# Recognition of a bacterial acylphosphatase by a designed nanobody

The target was an acylphosphatase from the Bacillaceae, a small enzyme that hydrolyzes acyl phosphates. The site lay where a helix ran alongside the edge of a β-sheet, presenting hydrophobic side chains among charged ones.

Target sequence: MVKTKLFVHGHVQGVGFRYYAQTKAIHRNIKGFAKNMDNGSVEIVAEGETRQLEAFIDDMKKGSPLAKVKDIEQTECSEEETFSAFDIRY

Starting nanobody sequence: EVQLVESGGGLVQPGGSLRLSCAASGRTDSIDLMAWFRQAPGQEREFVAGIDREGIVKLYADSVRGRFTNSRDNSKNTLYLQMNSLRAEDTAVYYCAAAVKLSYQEVTRANLWDYWGQGTLVTVSS

The predicted pose of the binder on its target:
């Protein structure tokens, strides 16, 4: 199990992107959350098997139909929280 | 194969900025990831920043996050590193690297990168 944090930049709020992320996470057995940030980006914390996590990140590059993903910054996640699902946070 | 040539290094004062370039040539269609590493005297090469083929997924070492930005111009096969708010500890030879296949989880492992440039020296000193 690997945990990572992504900041997704672009036209990514108000376009169904967090729901898209949740749907992809469920299909790939990824736990964590997606949250809109005040600066217009979407924060994603994702935990899963390495291969599934890389596939999930590739899904985020595509984005939901109306989203325009311009940049994804990936950082190490030091959060100690454990996850049982992939939630949309507000 | 693939040739990488860095440029843009120089002497700059603390707090200053520099922009490095890495021109890639040869069989560049096979390249998956590109990165910047740096090496200070007596130290091992350390990962600075990485970027995927499309220029969308970007990774940064904690020591440079928020100060450095990498990007690429696919029409010129060129990788850039914009370095702002430079500090004395940023002094190093900066290397461009490329990999045919490498996971995001392994980008910091210098021995896994397939191609390297010759390096460009950045000196941050008053």
């Amino acid at each position: 199990m690997v945990k990572t944090k992504l900041f997704v930049h672009g036209h990514v709020q108000g376009v169904g992107f967090r729901y898209y992320a949740q749907t992809k996470a469920i299909h790939r057995n990824i736990k964590g959350f997606a949250k809109n940030m005040d600066n217009g980006s979407v924060e994603i914390v994702a935990e899963g098997e390495t291969r599934q996590l890389e596939a999930f990140i590739d899904d985020m590059k595509k984005g939901s139909p109306l989203a325009k993903v311009k940049d994804i910054e990936q950082t190490e996640c030091s959060e100690e929280e454990t996850f049982s699902a992939f939630d949309i946070r507000y | 194969e693939v040739q990488l040539v860095e440029s843009g290094g120089g002497l700059v004062q603390p707090g200053g900025s520099l922009r490095l370039s890495c021109a890639a040539s040869g069989r560049t269609d096979s390249i998956d990831l590109m990165a910047w590493f740096r090496q200070a005297p007596g130290q091992e090469r350390e990962f600075v920043a990485g970027i995927d083929r499309e220029g969308i997924v970007k990774l940064y070492a904690d020591s440079v996050r928020g100060r450095f930005t990498n990007s690429r111009d696919n029409s010129k096969n060129t990788l850039y590193l914009q370095m702002n708010s430079l500090r004395a500890e940023d002094t190093a030879v900066y290397y461009c690297a490329a990999a045919v296949k490498l996971s995001y989880q392994e980008v910091t492992r210098a021995n896994l990168w397939d191609y390297w440039g010759q390096g460009t020296l950045v000196t941050v000193s008053s």

Residues were numbered sequentially along each chain, not by an antibody convention. The nanobody's CDR2 loop paired with the target strand at Ile72 and Gln74 and reached the helix at Lys61, while CDR3 approached the target's Val2, Glu54 and Ile57. Each variant was made from, and compared with, the best design at that point, called the parent sequence. All structures and binding effects were computed estimates, still to be confirmed by experiment.

## 1. Position 55

One would have expected the variant with methionine in place of Gly55 to bind more weakly than the parent sequence. This CDR2 glycine had only grazed the target's Lys70, and the variant could not be placed reliably. The loop may have accommodated a long side chain poorly.

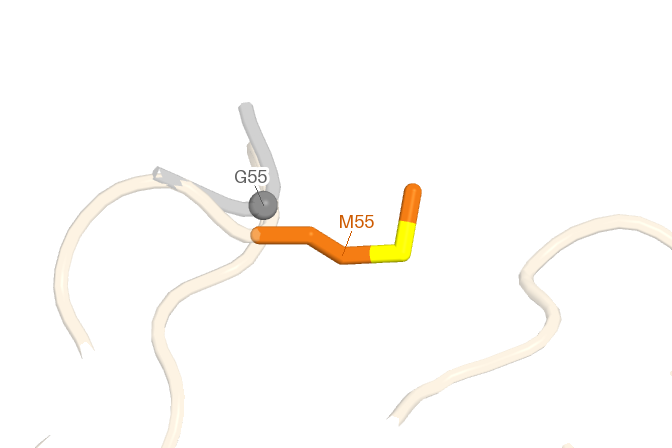
Methionine in place of Gly55, with no target residue near enough to draw; close-ups show old side chains in gray, new ones in orange and target residues in blue. These views use one predicted model apiece and draw its polar contacts as dashes; a bond that most other predictions lack is treated as absent in the text.

## 2. Positions 59 and 105

With threonine in place of Leu59 and arginine in place of Gln105, predicted affinity was about the same. Threonine largely gave up leucine's contact with the target's Gln74, while arginine stayed against Val2 and hydrogen-bonded to the Lys3 backbone. The binder's Tyr104 also gained hydrogen bonds to target Asp58 and Gln74. Gains and losses may have cancelled, and neither replacement was kept.

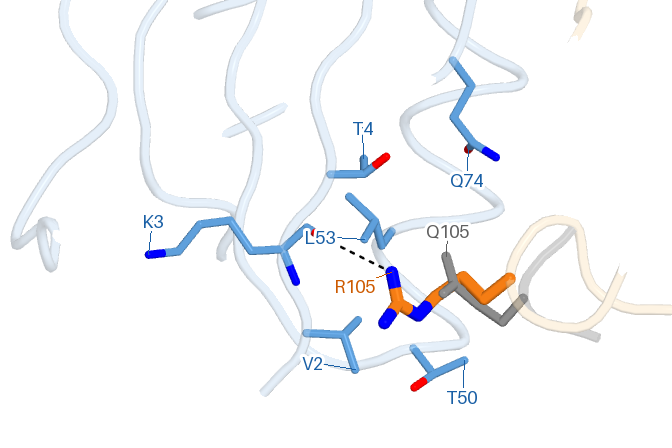
Arginine in place of Gln105, with target Val2, Lys3, Thr50, Leu53 and Gln74.

## 3. Position 55

Glutamate in place of Gly55 hurt predicted binding. The glancing contact with the target's Lys70 gave way to an uncertain binding mode. Since neutral methionine had fared similarly, size was a likelier cause than charge.

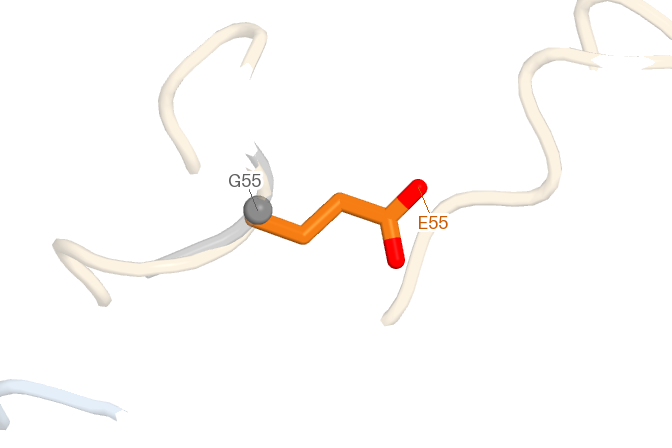
Glutamate in place of Gly55, with no target residue within drawing range.

## 4. Positions 54 and 56

The variant with valine in place of Glu54 and leucine in place of Ile56 was probably a far weaker binder than the parent sequence. The binder's Glu54 had formed a salt bridge with target Lys61, and Ile56 had rested against Lys61, Asp71 and Ile72. No dependable complex emerged, and the effects of the lost charge and the altered branching could not be separated.

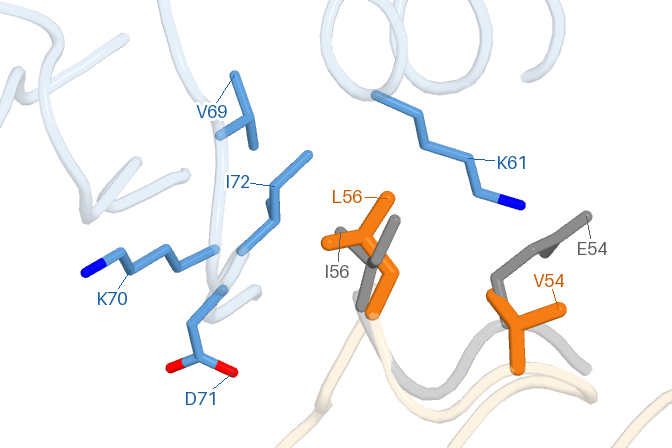
Valine in place of binder Glu54 and leucine in place of Ile56, near target Lys61, Asp71 and Ile72.

## 5. Position 56

Methionine in place of Ile56 was expected to leave binding about as tight as before. It preserved the contact with target Lys61 and the backbone hydrogen bond to Ile72, but no longer leaned on Asp71 or Ile72. The binder's Lys58 also lost its salt bridge to Asp71. These contacts appeared dispensable here, though the parent sequence was retained.

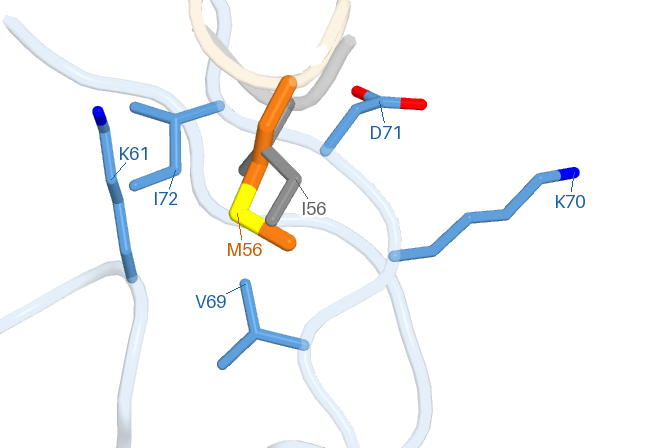
Methionine in place of Ile56, beside target Lys61, Asp71 and Ile72.

## 6. Position 106

With leucine in place of Glu106, computed affinity was essentially unchanged. Neither side chain at this CDR3 position engaged the target consistently, which probably explained the indifference. Glutamate stayed.

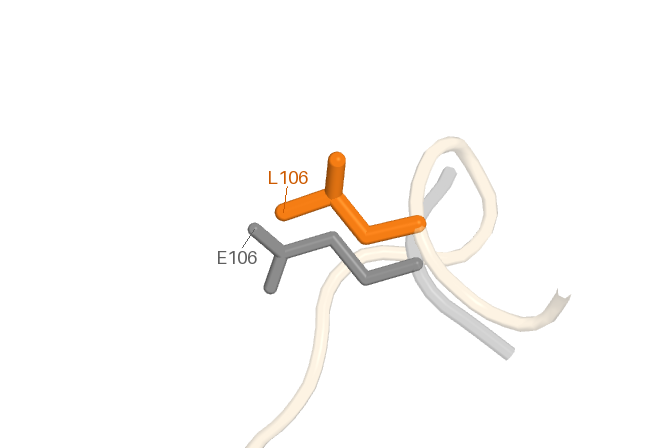
Leucine in place of Glu106, with no target residue close enough to show.

## 7. Position 52

Leucine in place of Asp52 severely hurt modelled binding. This CDR2 aspartate had paired with the target's Lys61, and the variant found no convincing orientation. Leucine, although similar in shape, offered nothing to balance the lysine's charge.

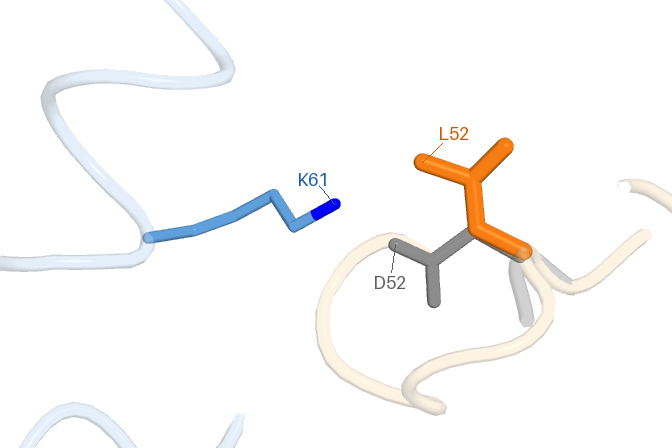
Leucine in place of Asp52, laid onto the earlier design's pose, with target Lys61.

## 8. Position 56

Against the parent sequence, the variant with glycine in place of Ile56 was predicted to be a much weaker binder. Its position on the target became uncertain. Glycine removed the surface that had met the target's Lys61, Asp71 and Ile72, and may have loosened the paired backbone. Together with the methionine result, this suggested a need for nonpolar bulk.

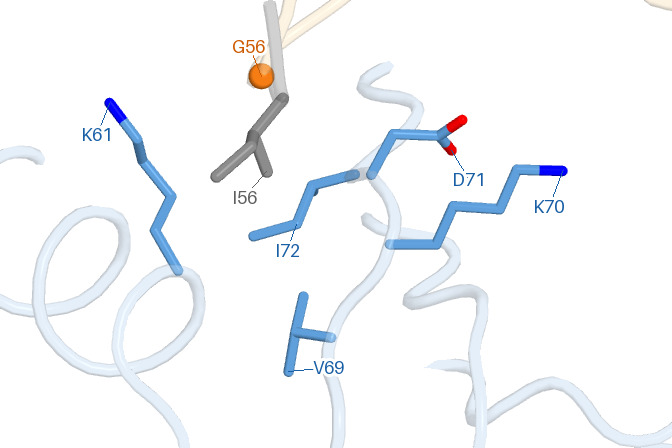
Glycine in place of Ile56, near target Lys61, Asp71 and Ile72.

## 9. Position 58

One would have expected the variant with tyrosine in place of Lys58 to bind far more weakly. Lysine had formed a salt bridge with target Asp71 while its backbone bonded to Ile72 and Gln74; the variant yielded no trustworthy complex. Because the fifth variant had tolerated losing that bridge, the ring's bulk may have mattered as well as the missing charge.

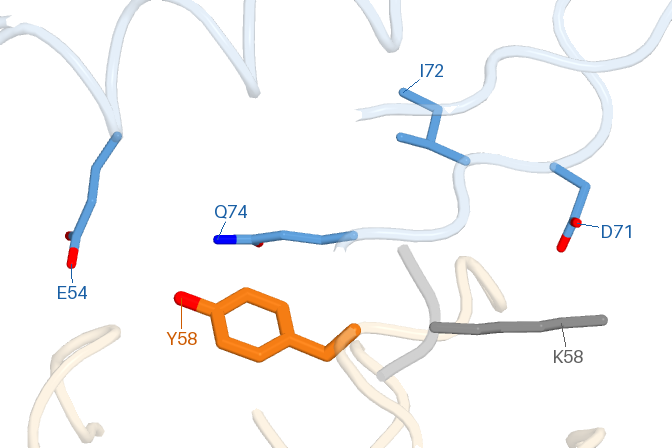
Tyrosine in place of Lys58, laid onto the earlier design's pose, with target Glu54, Asp71, Ile72 and Gln74.

## 10. Position 104

With aspartate in place of Tyr104, predicted affinity was lower. The CDR3 tyrosine had lain against the target's Ile57, whereas the variant could not be positioned with confidence. Aspartate probably lost that nonpolar contact and brought negative charge toward the target's acidic Glu54 and Asp58.

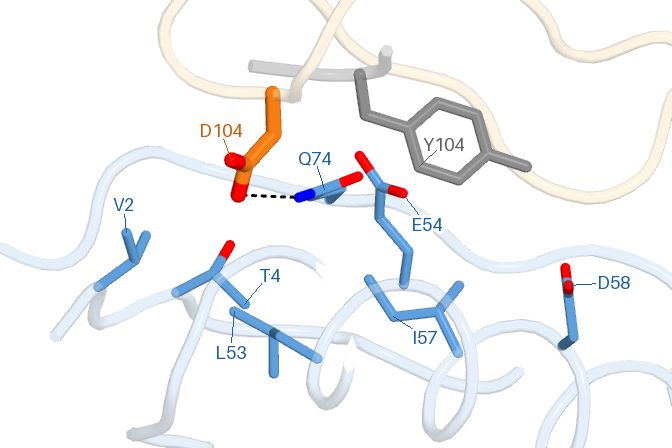
Aspartate in place of Tyr104, with target residues including Glu54, Ile57 and Asp58.

## 11. Position 104

Arginine in place of Tyr104 helped computed binding, and this variant became the parent sequence. Arginine maintained contact with the target's Ile57, formed salt bridges with Glu54 and Asp58, and hydrogen-bonded to the Glu54 backbone. The binder's neighboring Gln105 also gained contacts with target Leu53 and Glu54. Complementing the acidic helix apparently outweighed the nearby like charge of target Lys61.

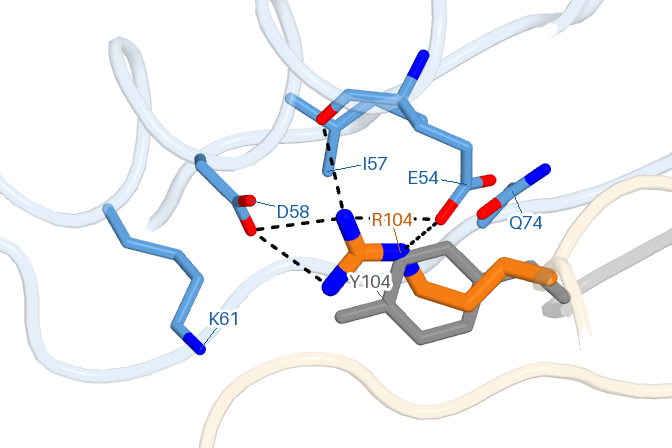
Arginine in place of Tyr104, with target Glu54, Ile57, Asp58, Lys61 and Gln74.

## 12. Position 57

The variant with tyrosine in place of Val57 was probably a far weaker binder than the parent sequence. Valine had nestled against the target's Lys61 and Ile72, where helix met strand. No reliable arrangement was found with tyrosine, whose ring was plausibly too large for this space.

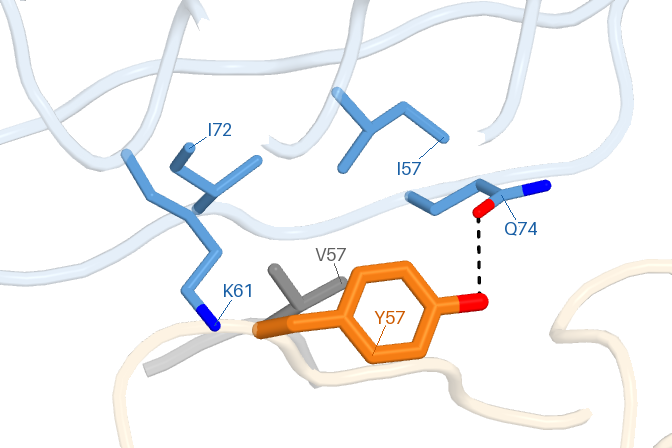
Tyrosine in place of binder Val57, with target Ile57, Lys61, Ile72 and Gln74.

## 13. Position 54

The variant with aspartate in place of the binder's Glu54 was expected to bind much more tightly, and it became the parent sequence. Both acids formed a salt bridge with target Lys61, and the only other change was looser contact between binder Lys58 and target Asp71. The contacts did not explain so large a gain, although a shorter side chain might have been easier to hold in position.

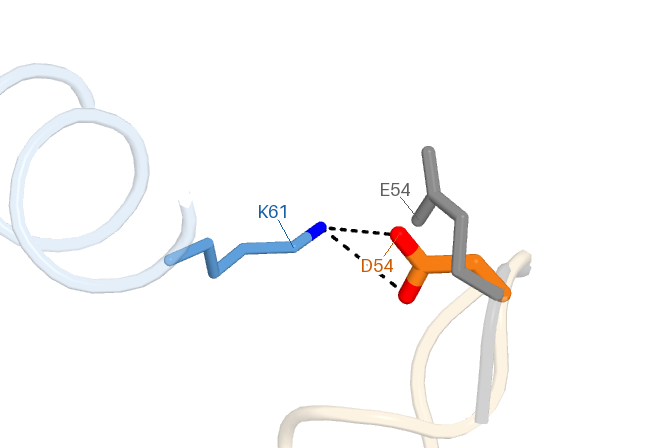
Aspartate in place of binder Glu54, with target Lys61.

## 14. Positions 103 and 104

With arginine in place of Ser103 and leucine in place of Arg104, predicted affinity fell steeply. Serine's hydrogen bond to target Glu54 and the salt bridges from position 104 disappeared, and both new residues merely brushed the target. The binder's Gln105 also lost its hold on target Val2, Leu53 and Glu54. An arginine one position earlier evidently could not compensate, though blame could not be divided between the replacements.

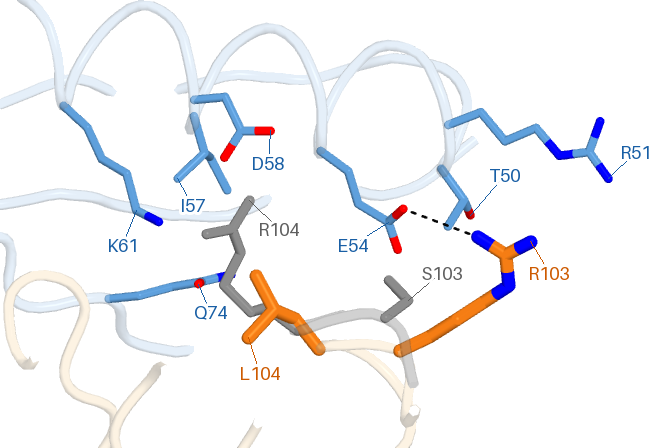
Arginine in place of Ser103 and leucine in place of Arg104, with target residues including Glu54, Ile57 and Asp58.

## 15. Position 55

Serine in place of Gly55 neither appreciably helped nor hurt modelled binding, and glycine was retained. Both residues only skimmed the target's Asp71. This fitted a preference for small side chains, although methionine and glutamate had been tried in an earlier parent sequence.

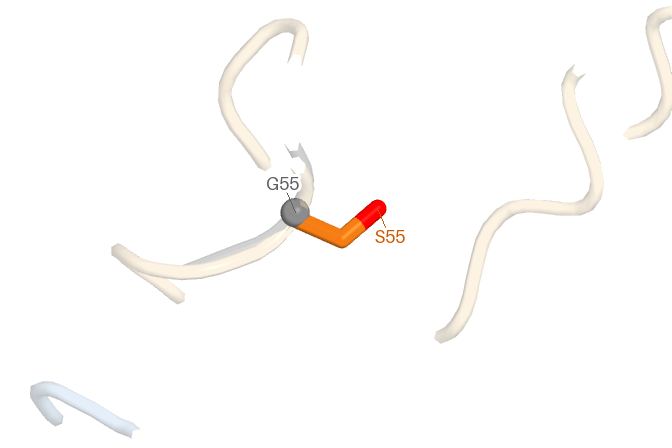
Serine in place of Gly55, with no target residue near enough to appear.

## 16. Position 104

Relative to the parent sequence, the variant with lysine in place of Arg104 was predicted to be a far weaker binder. Lysine kept the salt bridge to target Glu54 but lost Asp58, Ile57 and the hydrogen bond to the Glu54 backbone. Positive charge alone seemed insufficient; arginine's longer reach and broad guanidinium group probably let it span this turn of helix.

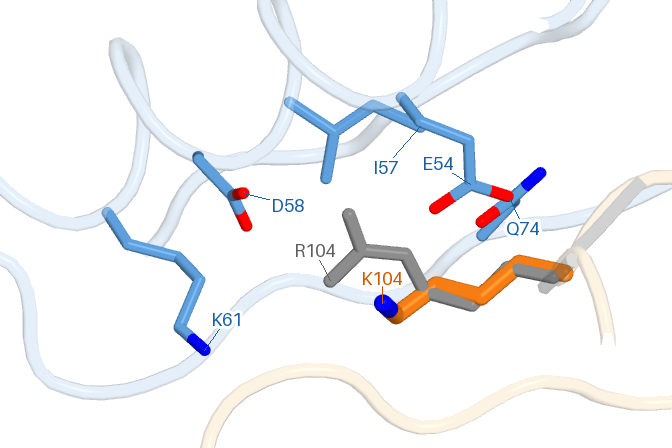
Lysine in place of Arg104, with target Glu54, Ile57, Asp58, Lys61 and Gln74.

## 17. Position 105

One would have expected the variant with histidine in place of Gln105 to bind more weakly. Histidine still met the target's Val2 and Leu53, still hydrogen-bonded to Glu54, and added packing against Thr4 and Glu54. However, it gave up contact with Thr50 and the hydrogen bond to Gln74, losses that the small polar ring apparently did not repay.

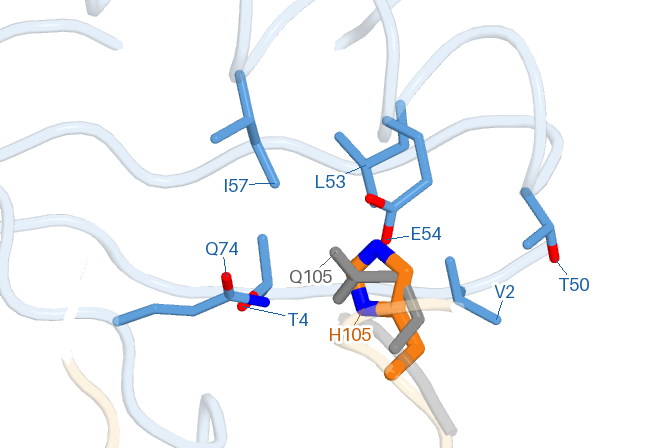
Histidine in place of Gln105, with target residues including Val2, Thr4, Thr50, Leu53 and Gln74.

## 18. Positions 58 and 105

With arginine in place of Lys58 and phenylalanine in place of Gln105, predicted affinity was higher, and both were carried forward. Arginine preserved the backbone pairing and the salt bridge to target Asp71, against which it now also lay. Phenylalanine surrendered glutamine's hydrogen bonds but covered the target's Val2, Thr4, Thr50, Leu53, Glu54 and Ile57. Burying this largely nonpolar patch may have helped, but neither replacement was tested alone.

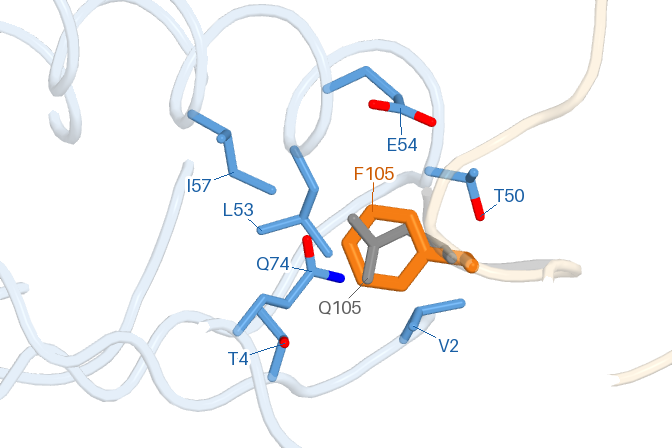
Phenylalanine in place of Gln105, among target Val2, Thr4, Thr50, Leu53, Glu54, Ile57 and Gln74.

## 19. Position 52

Valine in place of Asp52 greatly hurt computed binding. The salt bridge with target Lys61 vanished, and the binder's Arg104 lost its grip on target Glu54 and Ile57. New framework contacts, from Tyr60 to target Gln74 and Thr75 and from Arg65 to Phe7, suggested that the nanobody had shifted. As with leucine, a nonpolar residue seemed unable to stand in for the acid.

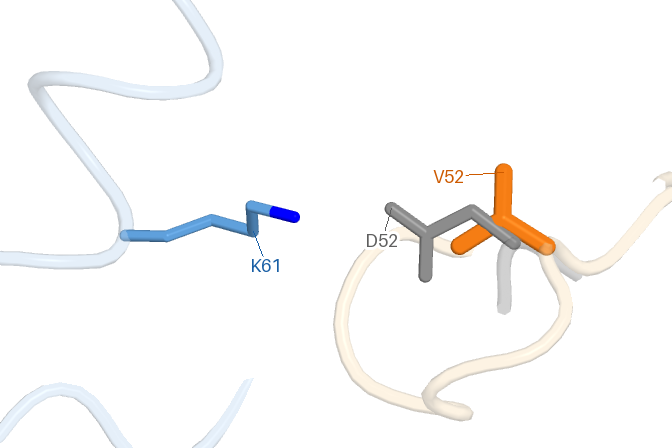
Valine in place of Asp52, with target Lys61.

## What the predictions favored

The best design was the eighteenth variant, which carried Asp54, Arg58, Arg104 and Phe105. It was predicted to bind far better than the starting nanobody, through a confidently modelled interface.

Final nanobody sequence: EVQLVESGGGLVQPGGSLRLSCAASGRTDSIDLMAWFRQAPGQEREFVAGIDRDGIVRLYADSVRGRFTNSRDNSKNTLYLQMNSLRAEDTAVYYCAAAVKLSRFEVTRANLWDYWGQGTLVTVSS

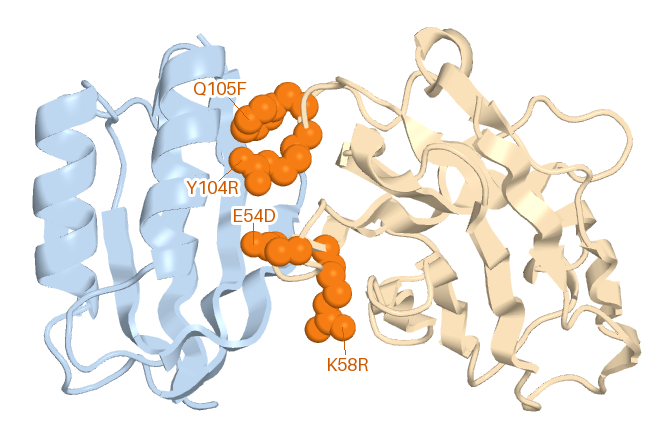
The final complex, with the target in pale blue, the binder in pale orange and side chains that differ from the start as orange spheres.

In CDR2, the predictions favored aspartates at positions 52 and 54 facing the target's Lys61, a small residue at 55, nonpolar bulk at 56 and compact valine at 57. A basic residue at 58 complemented target Asp71, while the backbone at 56 and 58 paired with the target strand. The binder's Leu59, Tyr60 and Arg65 extended the interface over target Gln74 and Glu73.

In CDR3, they favored arginine specifically at 104, spanning the target's Glu54, Ile57 and Asp58, with Ser103 bonding alongside. Phenylalanine at 105 appeared to suit the patch around target Val2 and Leu53, though its credit was shared with Arg58. The choices to avoid, on these predictions, were nonpolar residues at 52, long side chains at 55, glycine at 56, tyrosine at 57 or 58, aspartate or lysine at 104, and histidine at 105.